Shaping a nanobody against a Pseudomonas DUF2846 protein

A surface made of β-strands and short loops poses an awkward chemical problem when its polar and nonpolar groups lie side by side. The site considered here, on a DUF2846 domain-containing protein from Pseudomonas, mixes threonines, acids and bases with leucine, valine and methionine. A binder has to cover the nonpolar groups without stripping water from polar ones that it cannot partner.

The target sequence is: MKRTVGLLALIGALHGCASVPMGDQATDNEMKRFGTIPDMSRIYIYRNETMGAAIKMTVTIDGRVIGATAANTYLVADVPAGPHTIGSDAENLTMLKVNTLPGKNIYVWQEVKMGFGYARSQLHLVPEAEGKEGVLETKLASSL

The starting nanobody (VHH) is: EVQLVESGGGLVQAGGSLRLSCVASGIGSSSYLMAWYRQPPGNERDWVATIAYGETYYADSVKGRFTVSRDNAKNTLYLQMNSLEPEDTATYYCWDNKNQIWGQGTLVTVSS

Co-folded model of the target and the binder:
Amino acid sequence: MKRTVGLLALIGALHGCASVPMGDQATDNEMKRFGTIPDMSRIYIYRNETMGAAIKMTVTIDGRVIGATAANTYLVADVPAGPHTIGSDAENLTMLKVNTLPGKNIYVWQEVKMGFGYARSQLHLVPEAEGKEGVLETKLASSL
Amino acid sequence: EVQLVESGGGLVQAGGSLRLSCVASGIGSSSYLMAWYRQPPGNERDWVATIAYGETYYADSVKGRFTVSRDNAKNTLYLQMNSLEPEDTATYYCWDNKNQIWGQGTLVTVSS
Repeated sequence: MKRTVGLLALIGALHGCASVPMGDQATDNEMKRFGTIPDMSRIYIYRNETMGAAIKMTVTIDGRVIGATAANTYLVADVPAGPHTIGSDAENLTMLKVNTLPGKNIYVWQEVKMGFGYARSQLHLVPEAEGKEGVLETKLASSL
Repeated sequence: EVQLVESGGGLVQAGGSLRLSCVASGIGSSSYLMAWYRQPPGNERDWVATIAYGETYYADSVKGRFTVSRDNAKNTLYLQMNSLEPEDTATYYCWDNKNQIWGQGTLVTVSS
């Protein structure tokens, strides 16, 4: 009974995590040290909501698909410093333009908005302290 | 249940052209966001081009030479490859974002 209930509960607990491919734990740990790369910018894109657990949203940077997020996941990408366009694809493509600086990480909150019969997202550039806290609440999804 | 099948690969001389096709079939719909990737021999899979809601995006290495397009009536994604170089030799894969699936790939070999 306990093992069967625990197995069902574990399967249920993994339901949101099973909606996108997950990154390995070692990489998740390393990314959460929030290191910087000279002459590059590291972009963190995260979803730290519990609503919409089965909803996948694709993240693009400059047209390149980085991967997809589910509830309580994040993605990370390293880009040259300068202007970039971050996209979030749910039922429509929404975009955020950012201008990144060398050796600086940026943090983008992928807000999930539940509408009548649909889910949408909005992207927000957030202050570093807020972004780090949000990423720490989440787990790394696999990059494409 | 959507499946992707690439075709159009083959052997071509440097400077030549090829057009790849990726046909989406099965029950369900393909994504408004689709992409081409390629995997050179012995290397990792690299992004080539994306078409998303009518907008097109290209890797720097192919910009100006390759054109991605789609025919929604035929559920087909195309990659027109012009001015091919030996460095373009790779297996080319189609990606459907909605269904999170790859095709099986089509080999392009560019001889010098």

All structures and effects on binding described here are computed predictions, not laboratory measurements. Residues are numbered sequentially along each chain, not by an antibody scheme. Each mutant is made from and compared with the best design so far, called the parent.

The first mutant carries Tyr57Asp in CDR2, where the tyrosine rests against the target's loop residues Asp62 and Gly63. The change likely disfavors complex formation, and by a wide margin. No reliable bound arrangement emerges. A plausible reason is that aspartate removes a broad ring from the loop and brings a negative charge toward the target's Asp62.

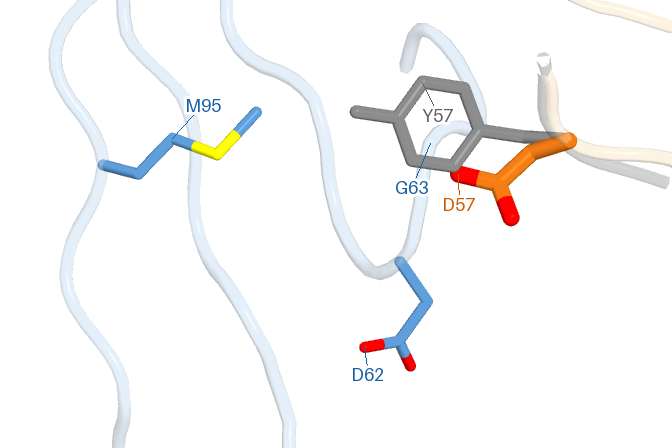
Tyr57Asp is shown near target Asp62, Gly63 and Met95, with the old side chain gray, the new one orange and target residues blue. The close-ups each come from a single predicted structure, whose polar contacts are dashed; the text goes by what most predictions agree on, which may be fewer bonds.

The next mutant combines Thr50Pro in CDR2 with Asn97Phe in CDR3. Thr50 hydrogen-bonds to the backbone of target Gly63, while Asn97 lies against target Thr58 and hydrogen-bonds to it. The predicted interaction with the target suffers greatly. The binder cannot be placed with confidence, perhaps because neither new side chain can form the old hydrogen bond. Proline may also distort the backbone, but the two effects cannot be separated.

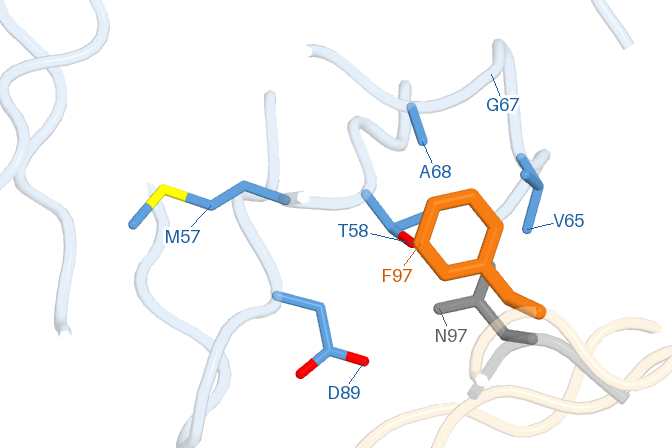
Asn97Phe is overlaid on the parent's pose, near target Thr58, Val65 and Asp89.

Tyr53Arg is then paired with Asn97Thr. In CDR2, Tyr53 hydrogen-bonds to target Asp89 and covers that residue, Asn92 and Leu93, while the binder's Asn97 engages target Thr58. With these changes, the modelled association seems to deteriorate. The pose is too uncertain to assign new contacts. Arginine might be expected to suit the nearby acid, but any such attraction apparently fails to offset the loss of the ring, the asparagine or both.

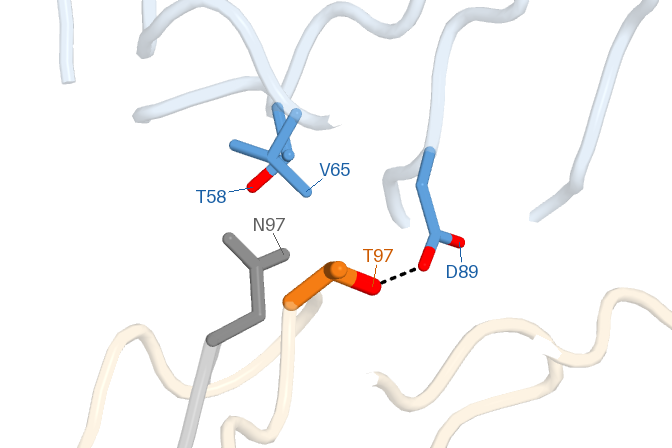
Asn97Thr is shown with target Thr58, Val65 and Asp89.

Another mutant joins Tyr32His in CDR1 to Tyr53Gln. Tyr32 has no consistent contact with the target, whereas Tyr53 lies across target Asp89, Asn92 and Leu93. Predicted binding increases, and this mutant becomes the parent. The binder shifts, placing His32 against target Asn92 and Leu93 and leaving Gln53 on that same leucine. The binder's Thr50 settles against target Gly63, and its Leu33 draws back from target Asp89. Two smaller side chains may let the loops seat more comfortably, although neither change can be credited alone.

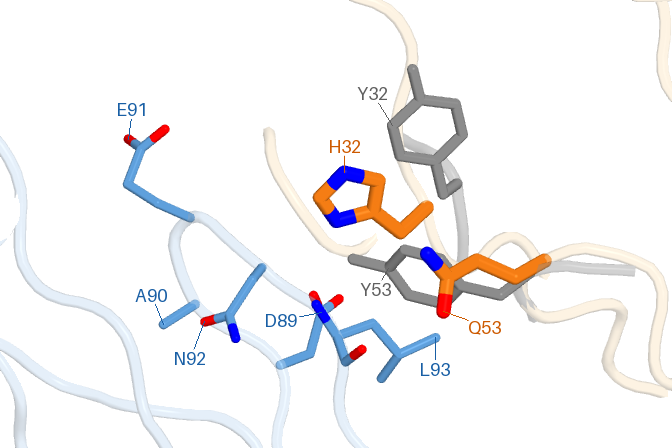
Tyr32His and Tyr53Gln are shown on superimposed binders, beside target residues Asp89 through Leu93.

On this parent, Leu33Pro is combined with Tyr57Phe. Leu33 in CDR1 only grazes target Thr60 and Asp89, and the binder's Tyr57 now meets target Asp62, Gly63 and Met95. The computed hold on the target is essentially unchanged, so the parent is retained. Pro33 contacts target Asp89 and Leu93, while Phe57 stays on the loop and trades target Met95 for Thr85. Gln53 gains a hydrogen bond to the backbone of target Leu93, and the binder's Glu55 forms a salt bridge with target Lys97. However, His32 leaves target Leu93 and Asn97 loses its hydrogen bond to target Thr58, so gains and losses may cancel.

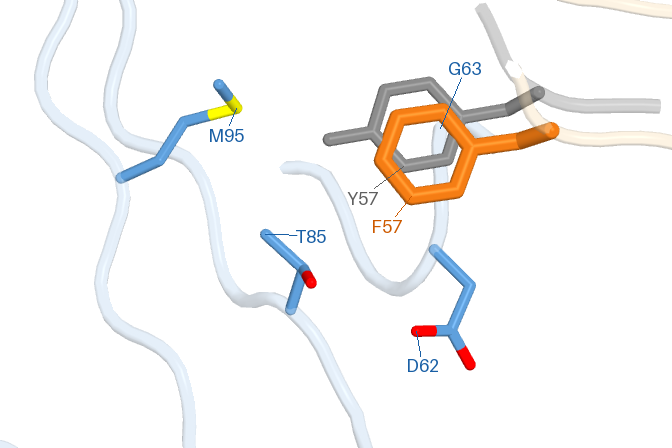
Tyr57Phe is shown with target Asp62, Gly63, Thr85 and Met95.

Leu33Asn comes next, together with the reversion Gln53Tyr. The leucine lies at the edge of target Thr60 and Asp89, and the glutamine rests on target Leu93. Binding is expected to fall far below that of the parent. No dependable pose is found. Tyrosine is accommodated at position 53 in the starting design, so it may fit poorly alongside His32, or the polar replacement for Leu33 may be responsible.

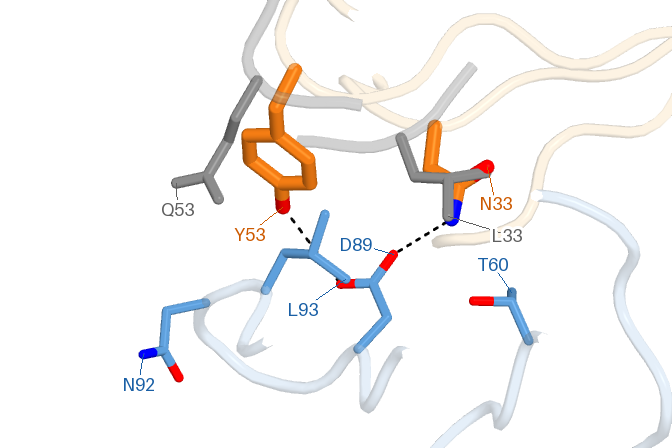
Leu33Asn and Gln53Tyr are shown with target Thr60, Asp89, Asn92 and Leu93.

His32Val and Tyr57Ser alter the histidine that meets target Asn92 and Leu93 and the tyrosine that covers target Asp62, Gly63 and Met95. The pair likely disfavors complex formation severely. The binder has no well-defined placement, possibly because each change exchanges a flat ring for a short side chain that cannot span the same surface.

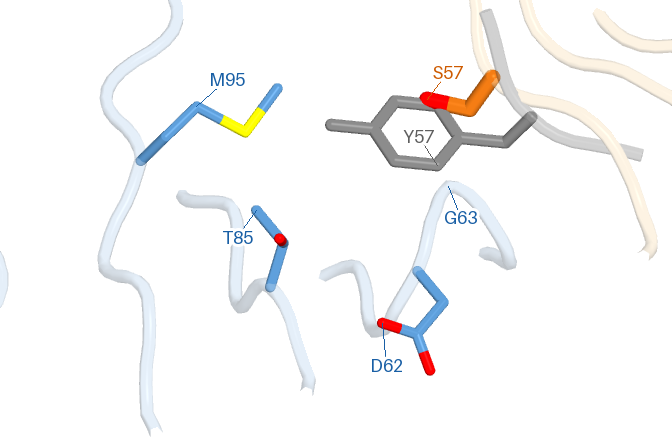
Tyr57Ser is shown with target Asp62, Gly63, Thr85 and Met95.

Tyr57Gln replaces the same ring, this time alongside Asn97Arg. In this parent, Asn97 hydrogen-bonds to both Thr58 and Asp89 of the target. The modelled interaction suffers heavily, and no trustworthy contacts can be read from it. Glutamine probably cannot reproduce an aromatic face, and arginine may be too long for the asparagine's place despite the neighboring negative charge.

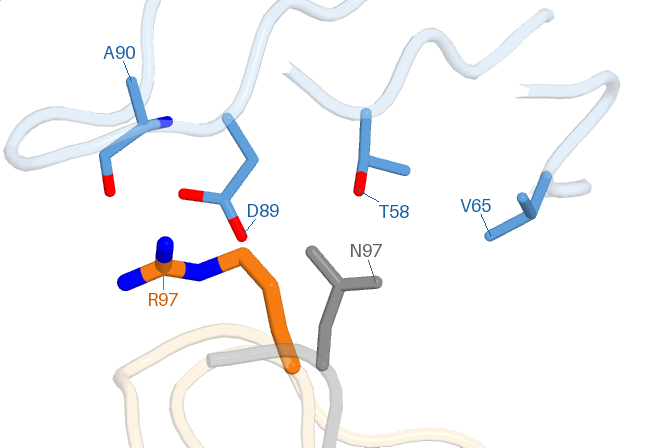
Asn97Arg is overlaid on the parent's pose, near target Thr58, Val65, Asp89 and Ala90.

The single change Gln53Thr alters the CDR2 residue that leans on target Leu93. With it, the predicted association seems to deteriorate sharply. Thr53 only brushes the leucine. Threonine is shorter than glutamine and branches close to the backbone, which suggests that reach matters here, though the slight contact difference hardly explains so large an effect.

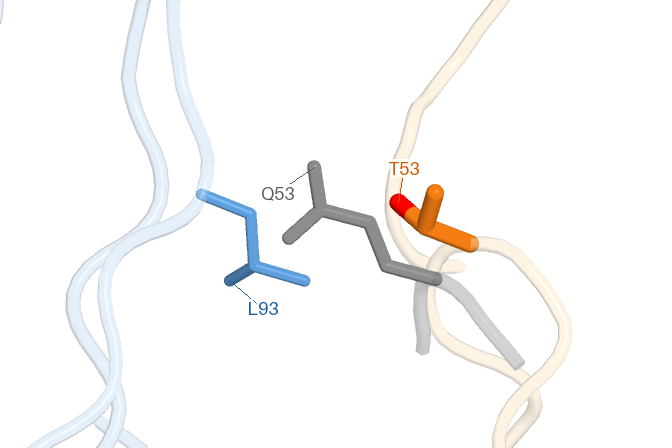
Gln53Thr is shown beside target Leu93.

Gln100Glu changes a CDR3 residue that makes only glancing contact with target Thr58. The computed result is an increase in binding, and the change is carried forward with His32 and Gln53. Glu100 forms a salt bridge with Lys56 in a target loop. Because glutamate and glutamine are nearly the same size, the added charge is the likely source of the gain.

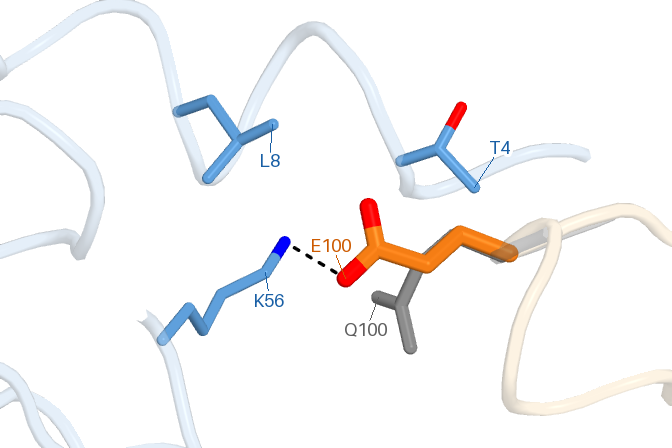
Gln100Glu is shown on superimposed binders, with target Lys56, Thr4 and Leu8.

Asn97Gln adds a methylene group to the side chain that hydrogen-bonds to target Thr58 and Asp89. The binder's predicted hold loosens. Gln97 keeps the bond to the threonine but merely touches the aspartate. Elsewhere, the binder's Trp95 gains contact with target Val65, and Tyr57 loses target Met95. The shorter amide seems better spaced to bridge its polar partners.

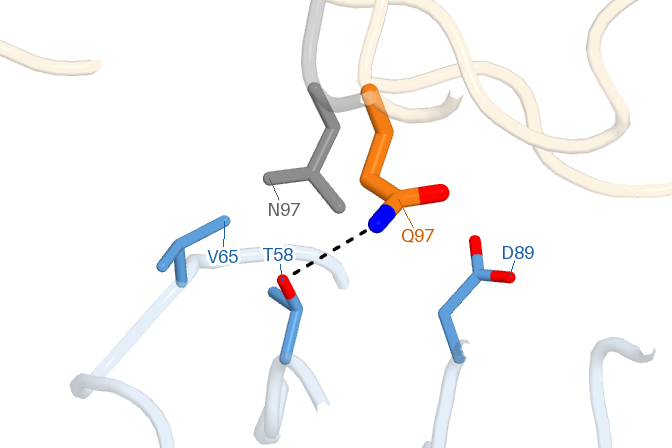
Asn97Gln is shown with target Thr58, Val65 and Asp89.

Leu33Gln puts an amide where leucine lightly touches target Thr60, Val65 and Asp89. Binding is expected to decrease greatly relative to the parent. Gln33 hydrogen-bonds to target Asp89 and contacts target Leu93, and Glu55 pairs with target Lys97, but the binder shifts. The hydrogen bonds from His32 to target Asp89 and from Asn97 to target Thr58 disappear, as does the contact of Tyr57 with target Met95. The new bond apparently comes at the expense of a more valuable network.

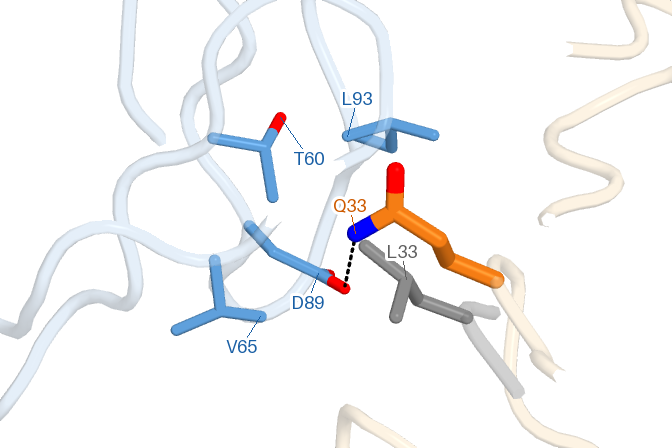
Leu33Gln is shown with target Thr60, Val65, Asp89 and Leu93.

Leu33Val keeps the same lightly engaged position nonpolar but shortens it. This change likely disfavors complex formation. Val33 lies against target Asp89 and Leu93, while Asn97 loses its hydrogen bond to target Thr58. Since that loss also occurs in the proline and glutamine mutants, leucine may help to keep CDR3 in register with the target.

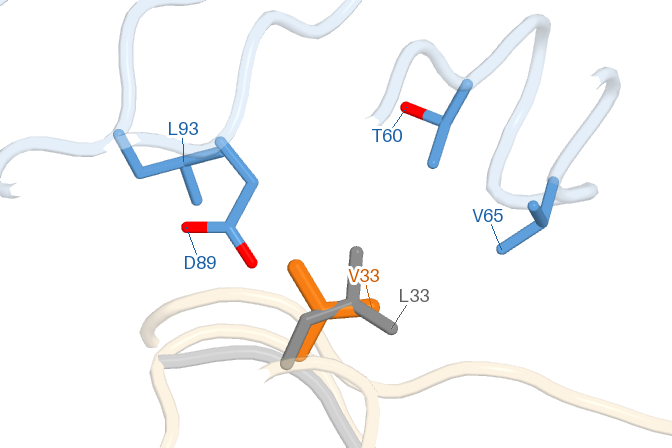
Leu33Val is shown with target Thr60, Val65, Asp89 and Leu93.

Tyr57Phe now returns with Glu100Asp. The tyrosine covers target Asp62, Gly63 and Met95, and the glutamate pairs with target Lys56. The predicted interaction benefits, and both changes enter the parent. Phe57 keeps the tyrosine's contacts and adds target Thr85, while Asp100 preserves the salt bridge. The binder's Leu33 closes onto target Thr60 and Asp89, and its Glu55 reaches target Met95. Removing the hydroxyl, shortening the acid or both may permit a closer fit.

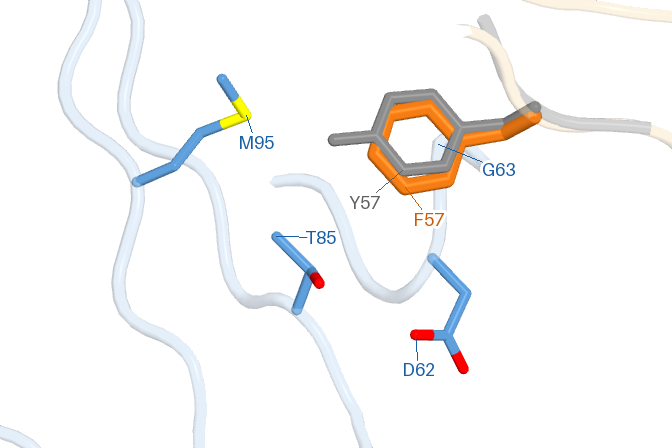
Tyr57Phe is shown among target Asp62, Gly63, Thr85 and Met95.

Leu33Ser and Asn97Asp replace the leucine now seated on target Thr60 and Asp89 and the asparagine bridging target Thr58 and Asp89. With this pair, the computed association seems to deteriorate drastically. Ser33 scarcely reaches the target. Asp97 still hydrogen-bonds to target Thr58 but places its charge beside target Asp89. Repulsion and lost packing probably outweigh a new hydrogen bond from His32 to the backbone of target Glu91.

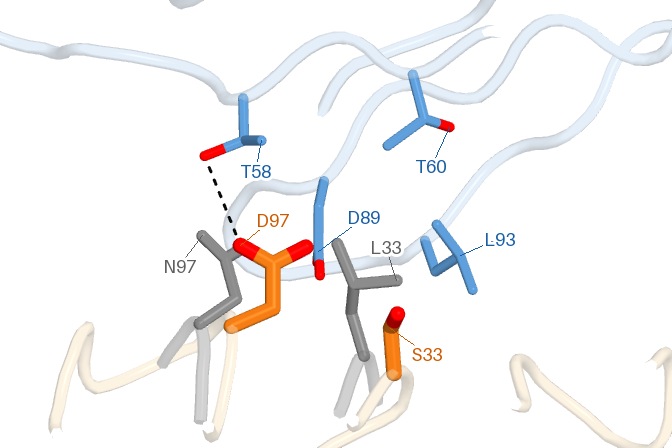
Leu33Ser and Asn97Asp are shown with target Thr58, Thr60, Asp89 and Leu93.

Ala52Phe and Gln53Arg enlarge adjacent CDR2 residues. The alanine skims target Leu93 and Met95, and the glutamine rests on that leucine. Predicted binding decreases. Phe52 covers target Gly87, Leu93 and Met95, and Arg53 keeps the leucine contact. Yet His32 loses its hydrogen bond to target Asp89 and its contact with target Asn92, and Leu33 leaves target Thr60. Extra bulk in CDR2 may lever CDR1 away from the surface.

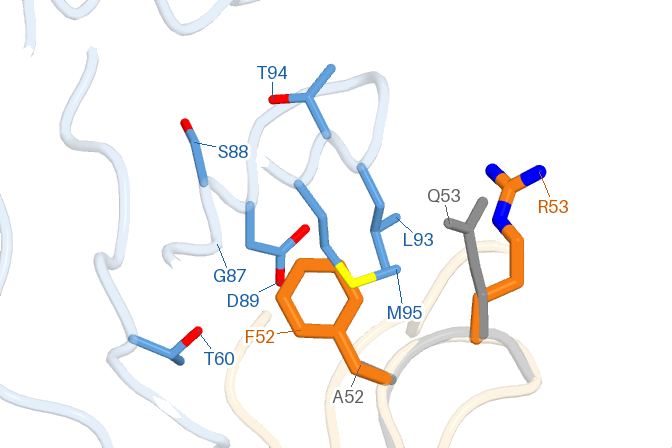
Ala52Phe and Gln53Arg are shown on superimposed binders, near target Gly87, Asp89, Leu93 and Met95.

Phe57Tyr is combined with Trp95Tyr in CDR3. The phenylalanine lies over target Asp62, Gly63, Thr85 and Met95, and the tryptophan meets target Val65. The modelled hold loosens greatly. Tyr57 retains only target Asp62 and Gly63, and Tyr95 makes no lasting contact. Leu33 also loses its packing, and Glu55 parts from target Met95. Earlier parents accommodate Tyr57, which casts suspicion on the smaller ring at position 95, although that change is not tested alone.

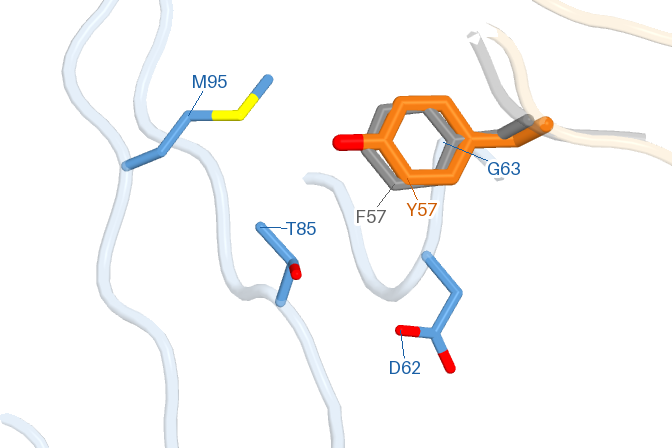
Phe57Tyr is shown with target Asp62, Gly63, Thr85 and Met95.

The best design overall therefore differs from the start by Tyr32His, Tyr53Gln, Tyr57Phe and Gln100Asp. It is predicted to bind far better than the starting nanobody, and its interface is modelled with confidence.

Its sequence is: EVQLVESGGGLVQAGGSLRLSCVASGIGSSSHLMAWYRQPPGNERDWVATIAQGETFYADSVKGRFTVSRDNAKNTLYLQMNSLEPEDTATYYCWDNKNDIWGQGTLVTVSS

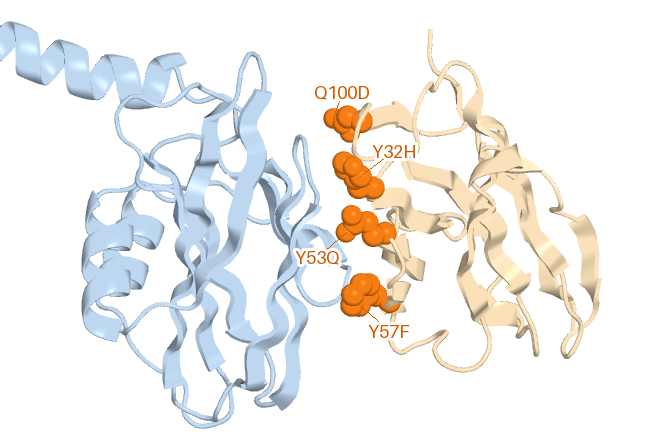
The whole final complex is shown with the target pale blue, the binder pale orange and the side chains that differ from the start as orange spheres.

For this target, the predictions favor a precisely spaced polar center. The binder's Asn97 bridges target Thr58 and Asp89, its His32 hydrogen-bonds to the same aspartate, and its Leu33 supplies nonpolar packing alongside. Around this center they favor glutamine at position 53 to reach target Leu93, and an aromatic ring at 57, phenylalanine in the best design, over target Asp62, Gly63, Thr85 and Met95. The best design also keeps Trp95 on target Val65, framework Trp47 on target Gly63 and Arg64, and Thr50 bonded to the backbone of that glycine. Acids suit positions that face lysines, with binder position 100 pairing with target Lys56 and binder Glu55 with target Lys97.

The predictions argue against acids beside target Asp62 or Asp89, nonaromatic residues at binder position 57, threonine at 53, polar residues or valine at 33, a longer amide at 97 and combined bulk at 52 and 53, though several of these lessons rest on paired changes. Above all, they favor added contacts that leave the hydrogen bonds to target Thr58 and Asp89 intact.